# Designing a nanobody against the growth inhibitor PemK

The starting design is a nanobody (VHH) of 118 residues, modelled against PemK from Candidatus Kaiserbacteria, possibly just one domain of that protein. Every structure and effect on binding described here comes from computation, not experiment.

Target sequence: MTDRRGDVVATLFPFADGVSAKKRPALICAGPWRVTSTIEVCWVVMITTTILKGWPGDLKVPDPTTAGLPVPSIIRTLKLACIDTRNITRTIGTLDKATLAAVQRNIQKRLRG

Starting nanobody: QVQLVESGGGLVQPGGSLRLSCAASGFTFSDYAMNWYRQVPGQGLEWVTSINSGGLTDYADSVKGRFTVSRDNPKSTVSLQMNSLKPEDTGVYYCMALDYNDEFLVHWGQGTQVTVSS

Structure prediction before any mutation:
Amino acid sequence: MTDRRGDVVATLFPFADGVSAKKRPALICAGPWRVTSTIEVCWVVMITTTILKGWPGDLKVPDPTTAGLPVPSIIRTLKLACIDTRNITRTIGTLDKATLAAVQRNIQKRLRG
Amino acid sequence: QVQLVESGGGLVQPGGSLRLSCAASGFTFSDYAMNWYRQVPGQGLEWVTSINSGGLTDYADSVKGRFTVSRDNPKSTVSLQMNSLKPEDTGVYYCMALDYNDEFLVHWGQGTQVTVSS
């Protein structure tokens, strides 16, 4: 199993309305895990533009170019999803280890309450 | 055939103003975020400002309070009002269209030169 944590990917990402999925940039923050011989999943958090900032737990992407992001962007740690890795359409870049660790800490805080 | 055509560049004295325009065709303009970048001599491309489909904006710190981005969806144009221009604003200004919600589809213009000197 290749560690993919810190990869920035284009993937189908469900929105909170539950009706639509759009192809979005996302950060792999946990996994992948092979569930069966044919199913592999990972956890991702949504990436969006700084125009839409303001959610608790939002973190700036410090180097958008290395992450493969064309505009100033944020990682929305409250928008966590489990996805089938087959929904990943491409890998677009990588996030630095320090920022990945900060993302993971924000998720851990939410899990602990 | 996607096209973005910038105009309005030129030579201006420090403290002066210019208004850049970017005319778009070949795609559904109202679905895209529009962006301005600049290529400053001796540096890489620098993001300047963005405006999303709903009209929300963001600016680089170096231009906040001096530059204003706007869009006219019926005319498929985005504009950049640049006030209080400084010599360090000199560069080639590029318009870029982005659908952040659809696989990062990007389209670039060819640029317009802005020169700020006395």

Numbering runs sequentially along each chain, without an antibody scheme. PemK residues are marked "target", and all others belong to the nanobody.

CDR3 supplies most of the contacts. Tyr100 rests on target Thr48, Thr49 and Val71, and Asn101 hydrogen-bonds to target Arg24. Glu103 forms salt bridges with target Lys23 and Arg90, while Leu98, Phe104 and Val106 gather around target Pro70.

In CDR2, Asn52 and Leu56 lie against target Ile51, and Asp58 hydrogen-bonds to target Thr50. From the framework, Tyr37 hydrogen-bonds to the backbone of target Pro70, and Trp47 covers target Pro72.

Each design is made from, and compared with, the best so far, called the parent sequence.

## Thr57 to Phe, Glu103 to Asp

What do these mutations mean for binding? Binding is predicted to be enhanced.

The shorter Asp103 gives up target Lys23 but keeps its salt bridge and backbone hydrogen bond to target Arg90. Phe57, like threonine, only grazes target Ile51, against which Ser50 now settles. The contacts do not show which mutation helps, and both enter the parent sequence.

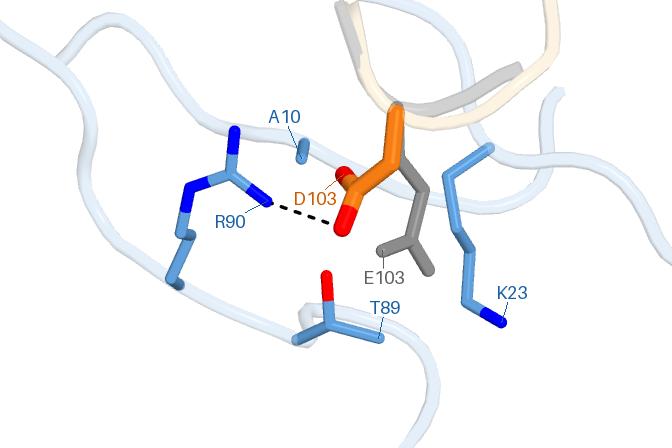
Glu103 to Asp near target Lys23 and Arg90, with the old side chain gray, the new one orange and target residues blue. These views use one predicted model apiece and draw its polar contacts as dashes; only those that persist from model to model count as bonds in the text.

## Asn52 to Arg, Leu98 to Lys, Phe104 to Trp

Is this design an upgrade? No, it is predicted to be a large downgrade.

No reliable binding arrangement emerges. Leu98 lay on target Pro70 and Val71, a nonpolar surface that probably suits a charged lysine poorly. Arg52 adds charge beside target Ile51, and Trp104 adds bulk near target Pro25 and Ile92, so any of them could be responsible. The parent sequence stays.

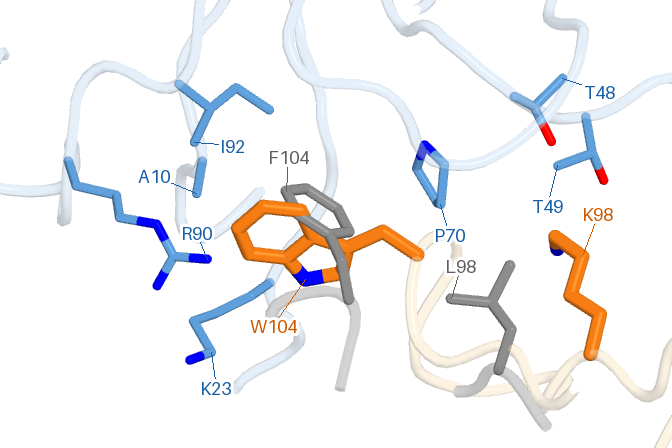
Phe104 to Trp and Leu98 to Lys, with target Ala10, Pro70 and Ile92.

## Leu56 to Gly, Tyr100 to Phe, Asn101 to Asp

How well does the nanobody bind after these mutations? Probably better than before, by the prediction.

Asp101 turns a hydrogen bond with target Arg24 into a salt bridge and leans on target Lys22, a plausible benefit on this basic strand. Phe100 loses tyrosine's hydrogen bond to target Ser73 and its contact with target Val71, but gains target Arg24 and Ile47. Gly56 largely lets go of target Ile51, and the backbone bond of Asp103 moves from target Arg90 to target Lys23. All three mutations carry forward, their separate effects unknown.

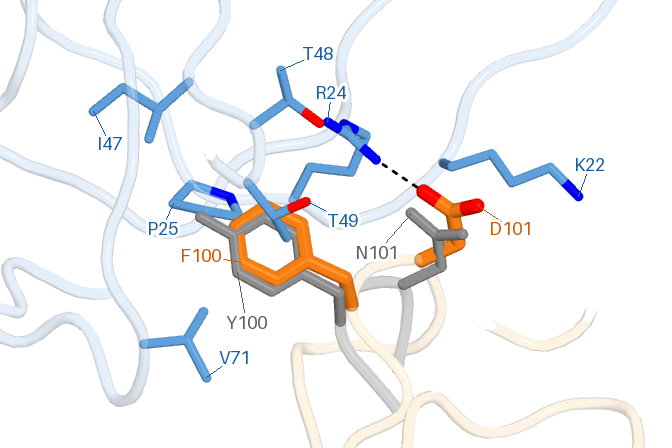
Tyr100 to Phe and Asn101 to Asp, with target Lys22, Arg24 and Ile47.

## Asp58 to Ser, Asp103 to Tyr, Val106 to Ile

What is the consequence for binding? A sharp reduction is predicted.

Tyr103 lies across target Arg24, Pro25 and Pro70 but cannot replace the salt bridge to target Arg90. Ser58 loses the hydrogen bond to target Thr50, while Ile106 touches target Pro70 as valine did. Leu98 and Phe100 also shed contacts. Together these losses seem to outweigh a new salt bridge from Asp101 to target Lys22, and the mutations are dropped.

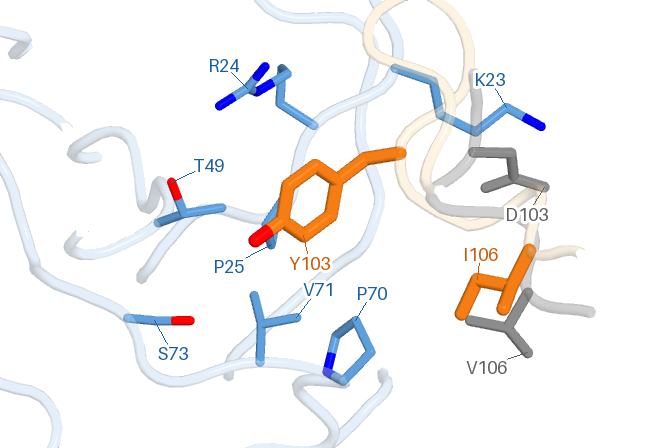
Asp103 to Tyr and Val106 to Ile, with target Lys23, Pro25 and Pro70.

## Ile51 to Leu, Asp101 to Ile, Asp103 to Asn

Does this improve on the parent sequence? No, predicted binding falls steeply.

The complex cannot be modelled with confidence. The nanobody's Ile51 scarcely meets the target, so the likelier cause is removing the charges that paired with target Arg24 and Arg90. None of the mutations is kept.

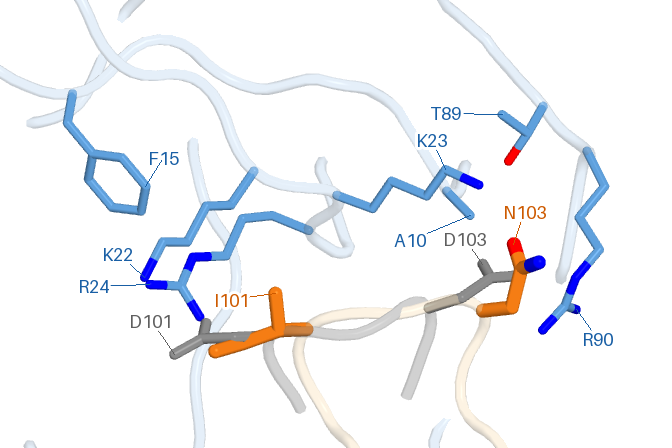
Asp101 to Ile and Asp103 to Asn, with target Lys23, Arg24 and Arg90.

## Phe57 to Asn, Asp101 to Phe, Phe104 to Asp

How well should this design bind? It is expected to bind far less well.

Its placement on the target is uncertain. Phe101 cannot form the salt bridge to target Arg24, and Asp104 puts a charge where a ring met target Ala10, Pro25 and Ile92. Both look like chemical mismatches, though Asn57 at the rim may contribute. The parent sequence is unchanged.

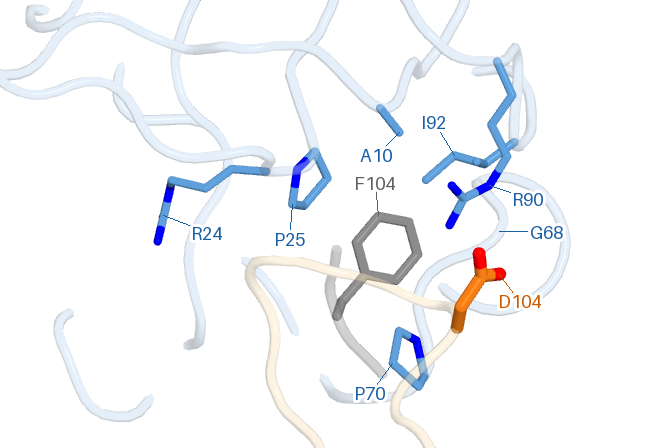
Phe104 to Asp, laid onto the earlier design's pose, with target Ala10, Pro25 and Ile92.

## Asp103 to Ser

What does this mutation do to binding? Binding is predicted to be reduced.

Ser103 makes a backbone hydrogen bond to target Arg90, but the salt bridge and its contacts with target Lys23 disappear. Asp101 takes over the backbone bond to target Lys23, while Phe100 and Phe104 lose some packing. This lone mutation suggests that the acidic side chain matters, and Asp103 stays.

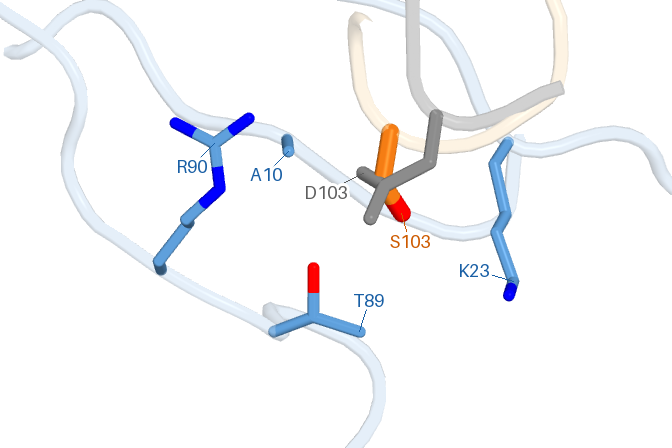
Asp103 to Ser, with target Lys23 and Arg90.

## Phe104 to Ile

Is isoleucine an upgrade here? Yes, it is a predicted upgrade.

Ile104 sits against target Pro25 and Pro70, giving up the ring's contacts with target Ala10, Arg24 and Ile92. Phe100 also leaves target Arg24, but Asp103 regains its backbone bond to target Arg90 while still holding target Lys23. A more compact hydrophobic side chain may let the loop seat better. Ile104 joins the parent sequence.

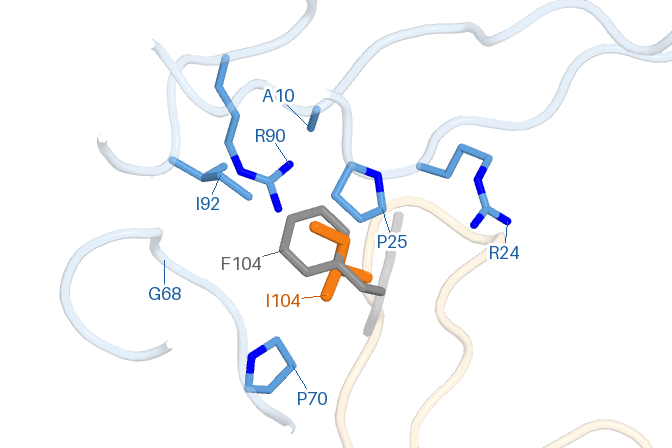
Phe104 to Ile, with target Pro25, Pro70 and Ile92.

## Asn52 to Asp, Asp58 to Thr, Ile104 to Thr

How does the nanobody bind with these mutations? Probably far less well, according to the model.

There is no dependable structure to inspect. Thr104 is branched like isoleucine but offers less nonpolar surface to the target prolines. Asp52 brings charge to target Ile51, and Thr58 replaces the partner of target Thr50. The causes cannot be separated, and the design is set aside.

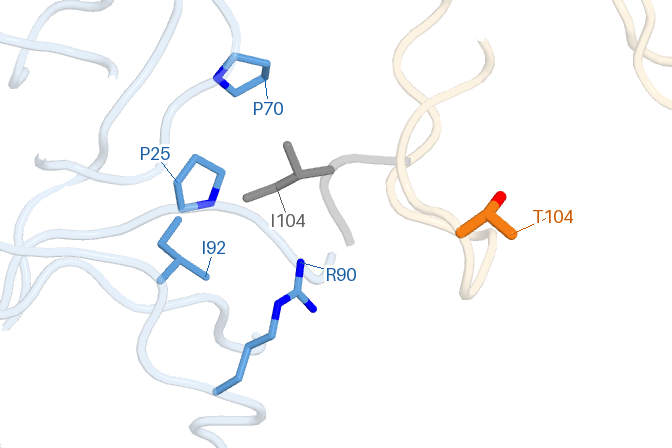
Ile104 to Thr, laid onto the earlier design's pose, with target Pro25 and Pro70.

## Ser50 to Asn, Asp58 to Ser, Asp101 to Lys

What follows for binding? The prediction is a large reduction.

The model finds no convincing fit. Lys101 reverses the charge facing target Lys22 and Arg24, probably turning attraction into repulsion. Ser58 again removes the acid beside target Thr50, and Asn50 enlarges a residue that only skimmed target Ile51 and Val71. The parent sequence stands.

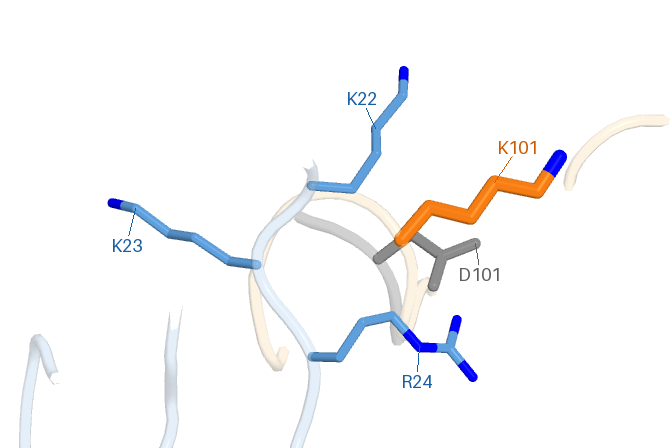
Asp101 to Lys, with target Lys22, Lys23 and Arg24.

## Phe57 to Thr, Asp103 to Asn, Ile104 to Phe

Is this combination a step up? No, it is a long step down in predicted binding.

Asn103 holds target Lys23 and hydrogen-bonds to target Arg90, but forms no salt bridge, again suggesting that charge matters here. Phe104 trades target Pro70 for target Leu69 and Ile92, undoing an earlier gain. Thr57 remains marginal beside target Ile51. These mutations are discarded.

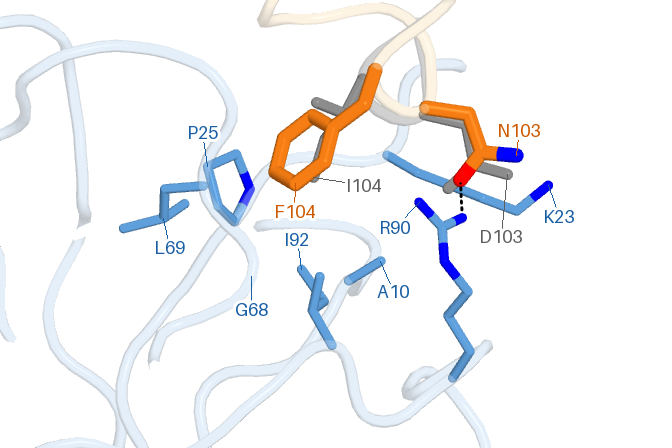
Ile104 to Phe and Asp103 to Asn, with target Lys23, Pro25 and Arg90.

## Asn35 to Ile, Phe57 to Ala, Phe100 to Ile

How well does this version bind? It is expected to bind much less well.

No trustworthy complex results. Phe100 spanned target Pro25, Ile47, Thr48 and Thr49, which isoleucine may be unable to cover. Asn35 in CDR1 and Phe57 had only glancing contacts, with target Val71 and Ile51 respectively, but could support the nanobody's shape. The parent sequence is retained.

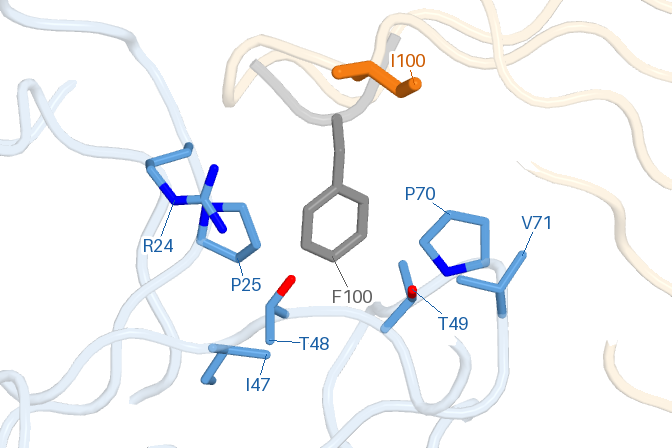
Phe100 to Ile, laid onto the earlier design's pose, with target Pro25, Ile47 and Thr49.

## Asn52 to His, Phe57 to Ile

What effect do these CDR2 mutations have? Modelled binding is reduced.

His52 rests on target Ile51 and Ile57 brushes it, much as before. Farther off, Phe100 gains target Leu69 and Val71, and Asp101 shifts its packing from target Lys22 to target Arg24. These contacts do not explain the decline, and neither mutation is kept.

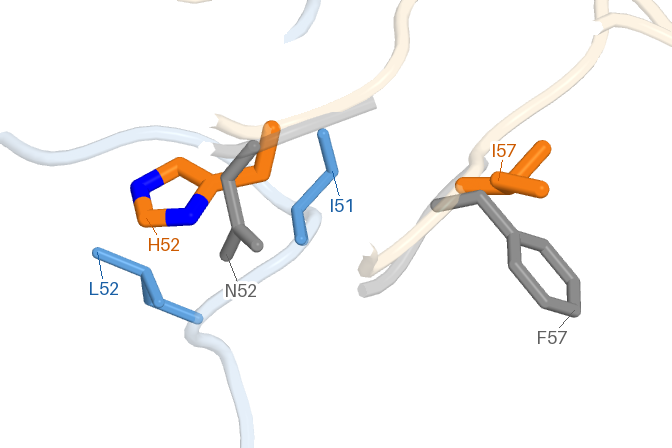
Asn52 to His and Phe57 to Ile, with target Ile51 and Leu52.

## Asp58 to Glu

Is the longer acid an upgrade? No, it is predicted to be a sideways move.

Glu58 loses the hydrogen bond to target Thr50, but lies against target Thr50 and Ile51 and reaches target Lys53 for a salt bridge. The exchange appears roughly even, and the parent sequence keeps Asp58.

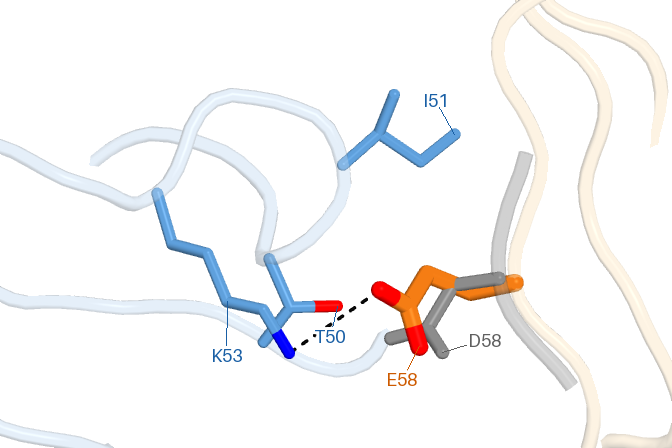
Asp58 to Glu, with target Thr50, Ile51 and Lys53.

## Phe100 to Val

After this mutation, how well does the nanobody bind? Far less well than before, the model suggests.

Val100 leaves the patch formed by target Pro25, Ile47, Thr48 and Thr49, and only grazes target Lys22. The loop's contacts rearrange: Asp101 loses its salt bridge to target Arg24, while Asp102 picks up one with target Arg90. The ring therefore seems to position its neighbors as well as cover the patch. Phe100 stays.

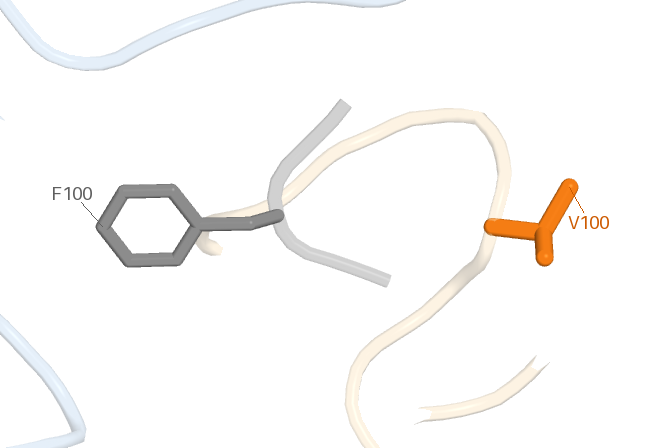
Phe100 to Val, with the old binder laid onto the new pose and no target residue close enough to be drawn.

## Phe57 to Tyr, Leu98 to Phe, Asp101 to Pro

What do these mutations do to binding? It is predicted to drop greatly.

Tyr57 and Phe98 keep their predecessors' contacts. Pro101 still touches target Lys22 but loses the salt bridge to target Arg24, and its rigid backbone may distort the loop: Asp103 leaves target Lys23, and Phe100 leaves target Ile47. A new salt bridge from Asp58 to target Lys53 apparently cannot compensate. The parent sequence remains.

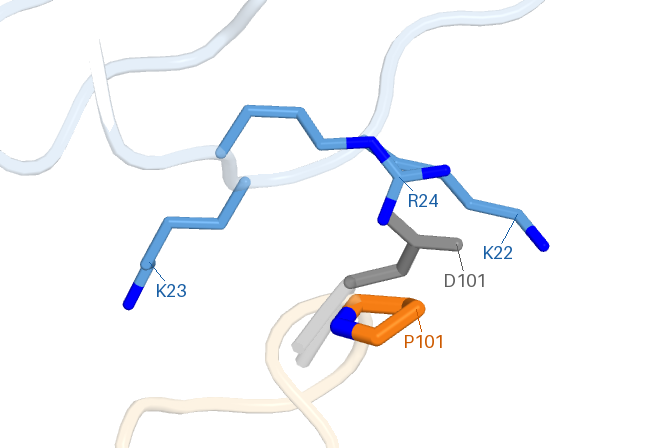
Asp101 to Pro, with target Lys22, Lys23 and Arg24.

## The final design and what PemK wants

The best design overall is the one completed by Phe104 to Ile. It also carries Leu56 to Gly, Thr57 to Phe, Tyr100 to Phe, Asn101 to Asp and Glu103 to Asp. Its interface is confidently modelled, and its predicted binding is far better than the starting design's.

Final nanobody: QVQLVESGGGLVQPGGSLRLSCAASGFTFSDYAMNWYRQVPGQGLEWVTSINSGGGFDYADSVKGRFTVSRDNPKSTVSLQMNSLKPEDTGVYYCMALDFDDDILVHWGQGTQVTVSS

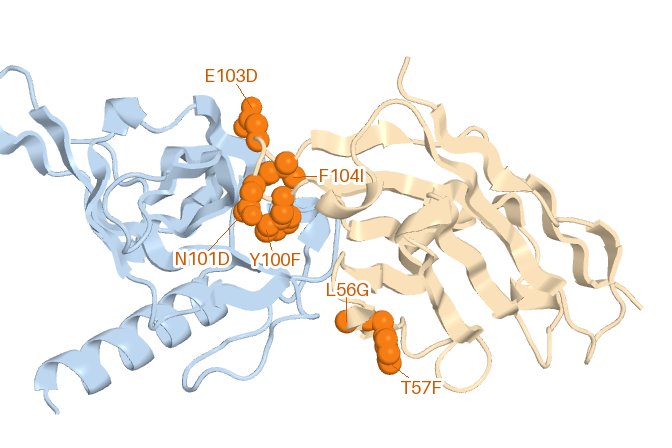
The whole final complex, with the target pale blue, the nanobody pale orange and side chains that differ from the start as orange spheres.

The predictions favor a CDR3 that combines hydrophobic packing with well-placed acids. Position 100 calls for an aromatic ring over target Pro25 and Ile47 to Thr49. Position 104 does best with isoleucine against target Pro25 and Pro70. Asp103 pairs with target Arg90 and Asp101 with target Arg24, although position 101 is only ever changed alongside others.

Around this core, the favored design keeps Leu98, Tyr37 and Trp47 along target Pro70 to Pro72, and Asn52 on target Ile51. Either Asp or Glu serves at position 58.

The predictions argue against shrinking the ring at 100 or neutralizing the acid at 103. More tentatively, they disfavor losing the acids at 58 and 101, putting charge at 52 or 98, and making 104 polar or bulky.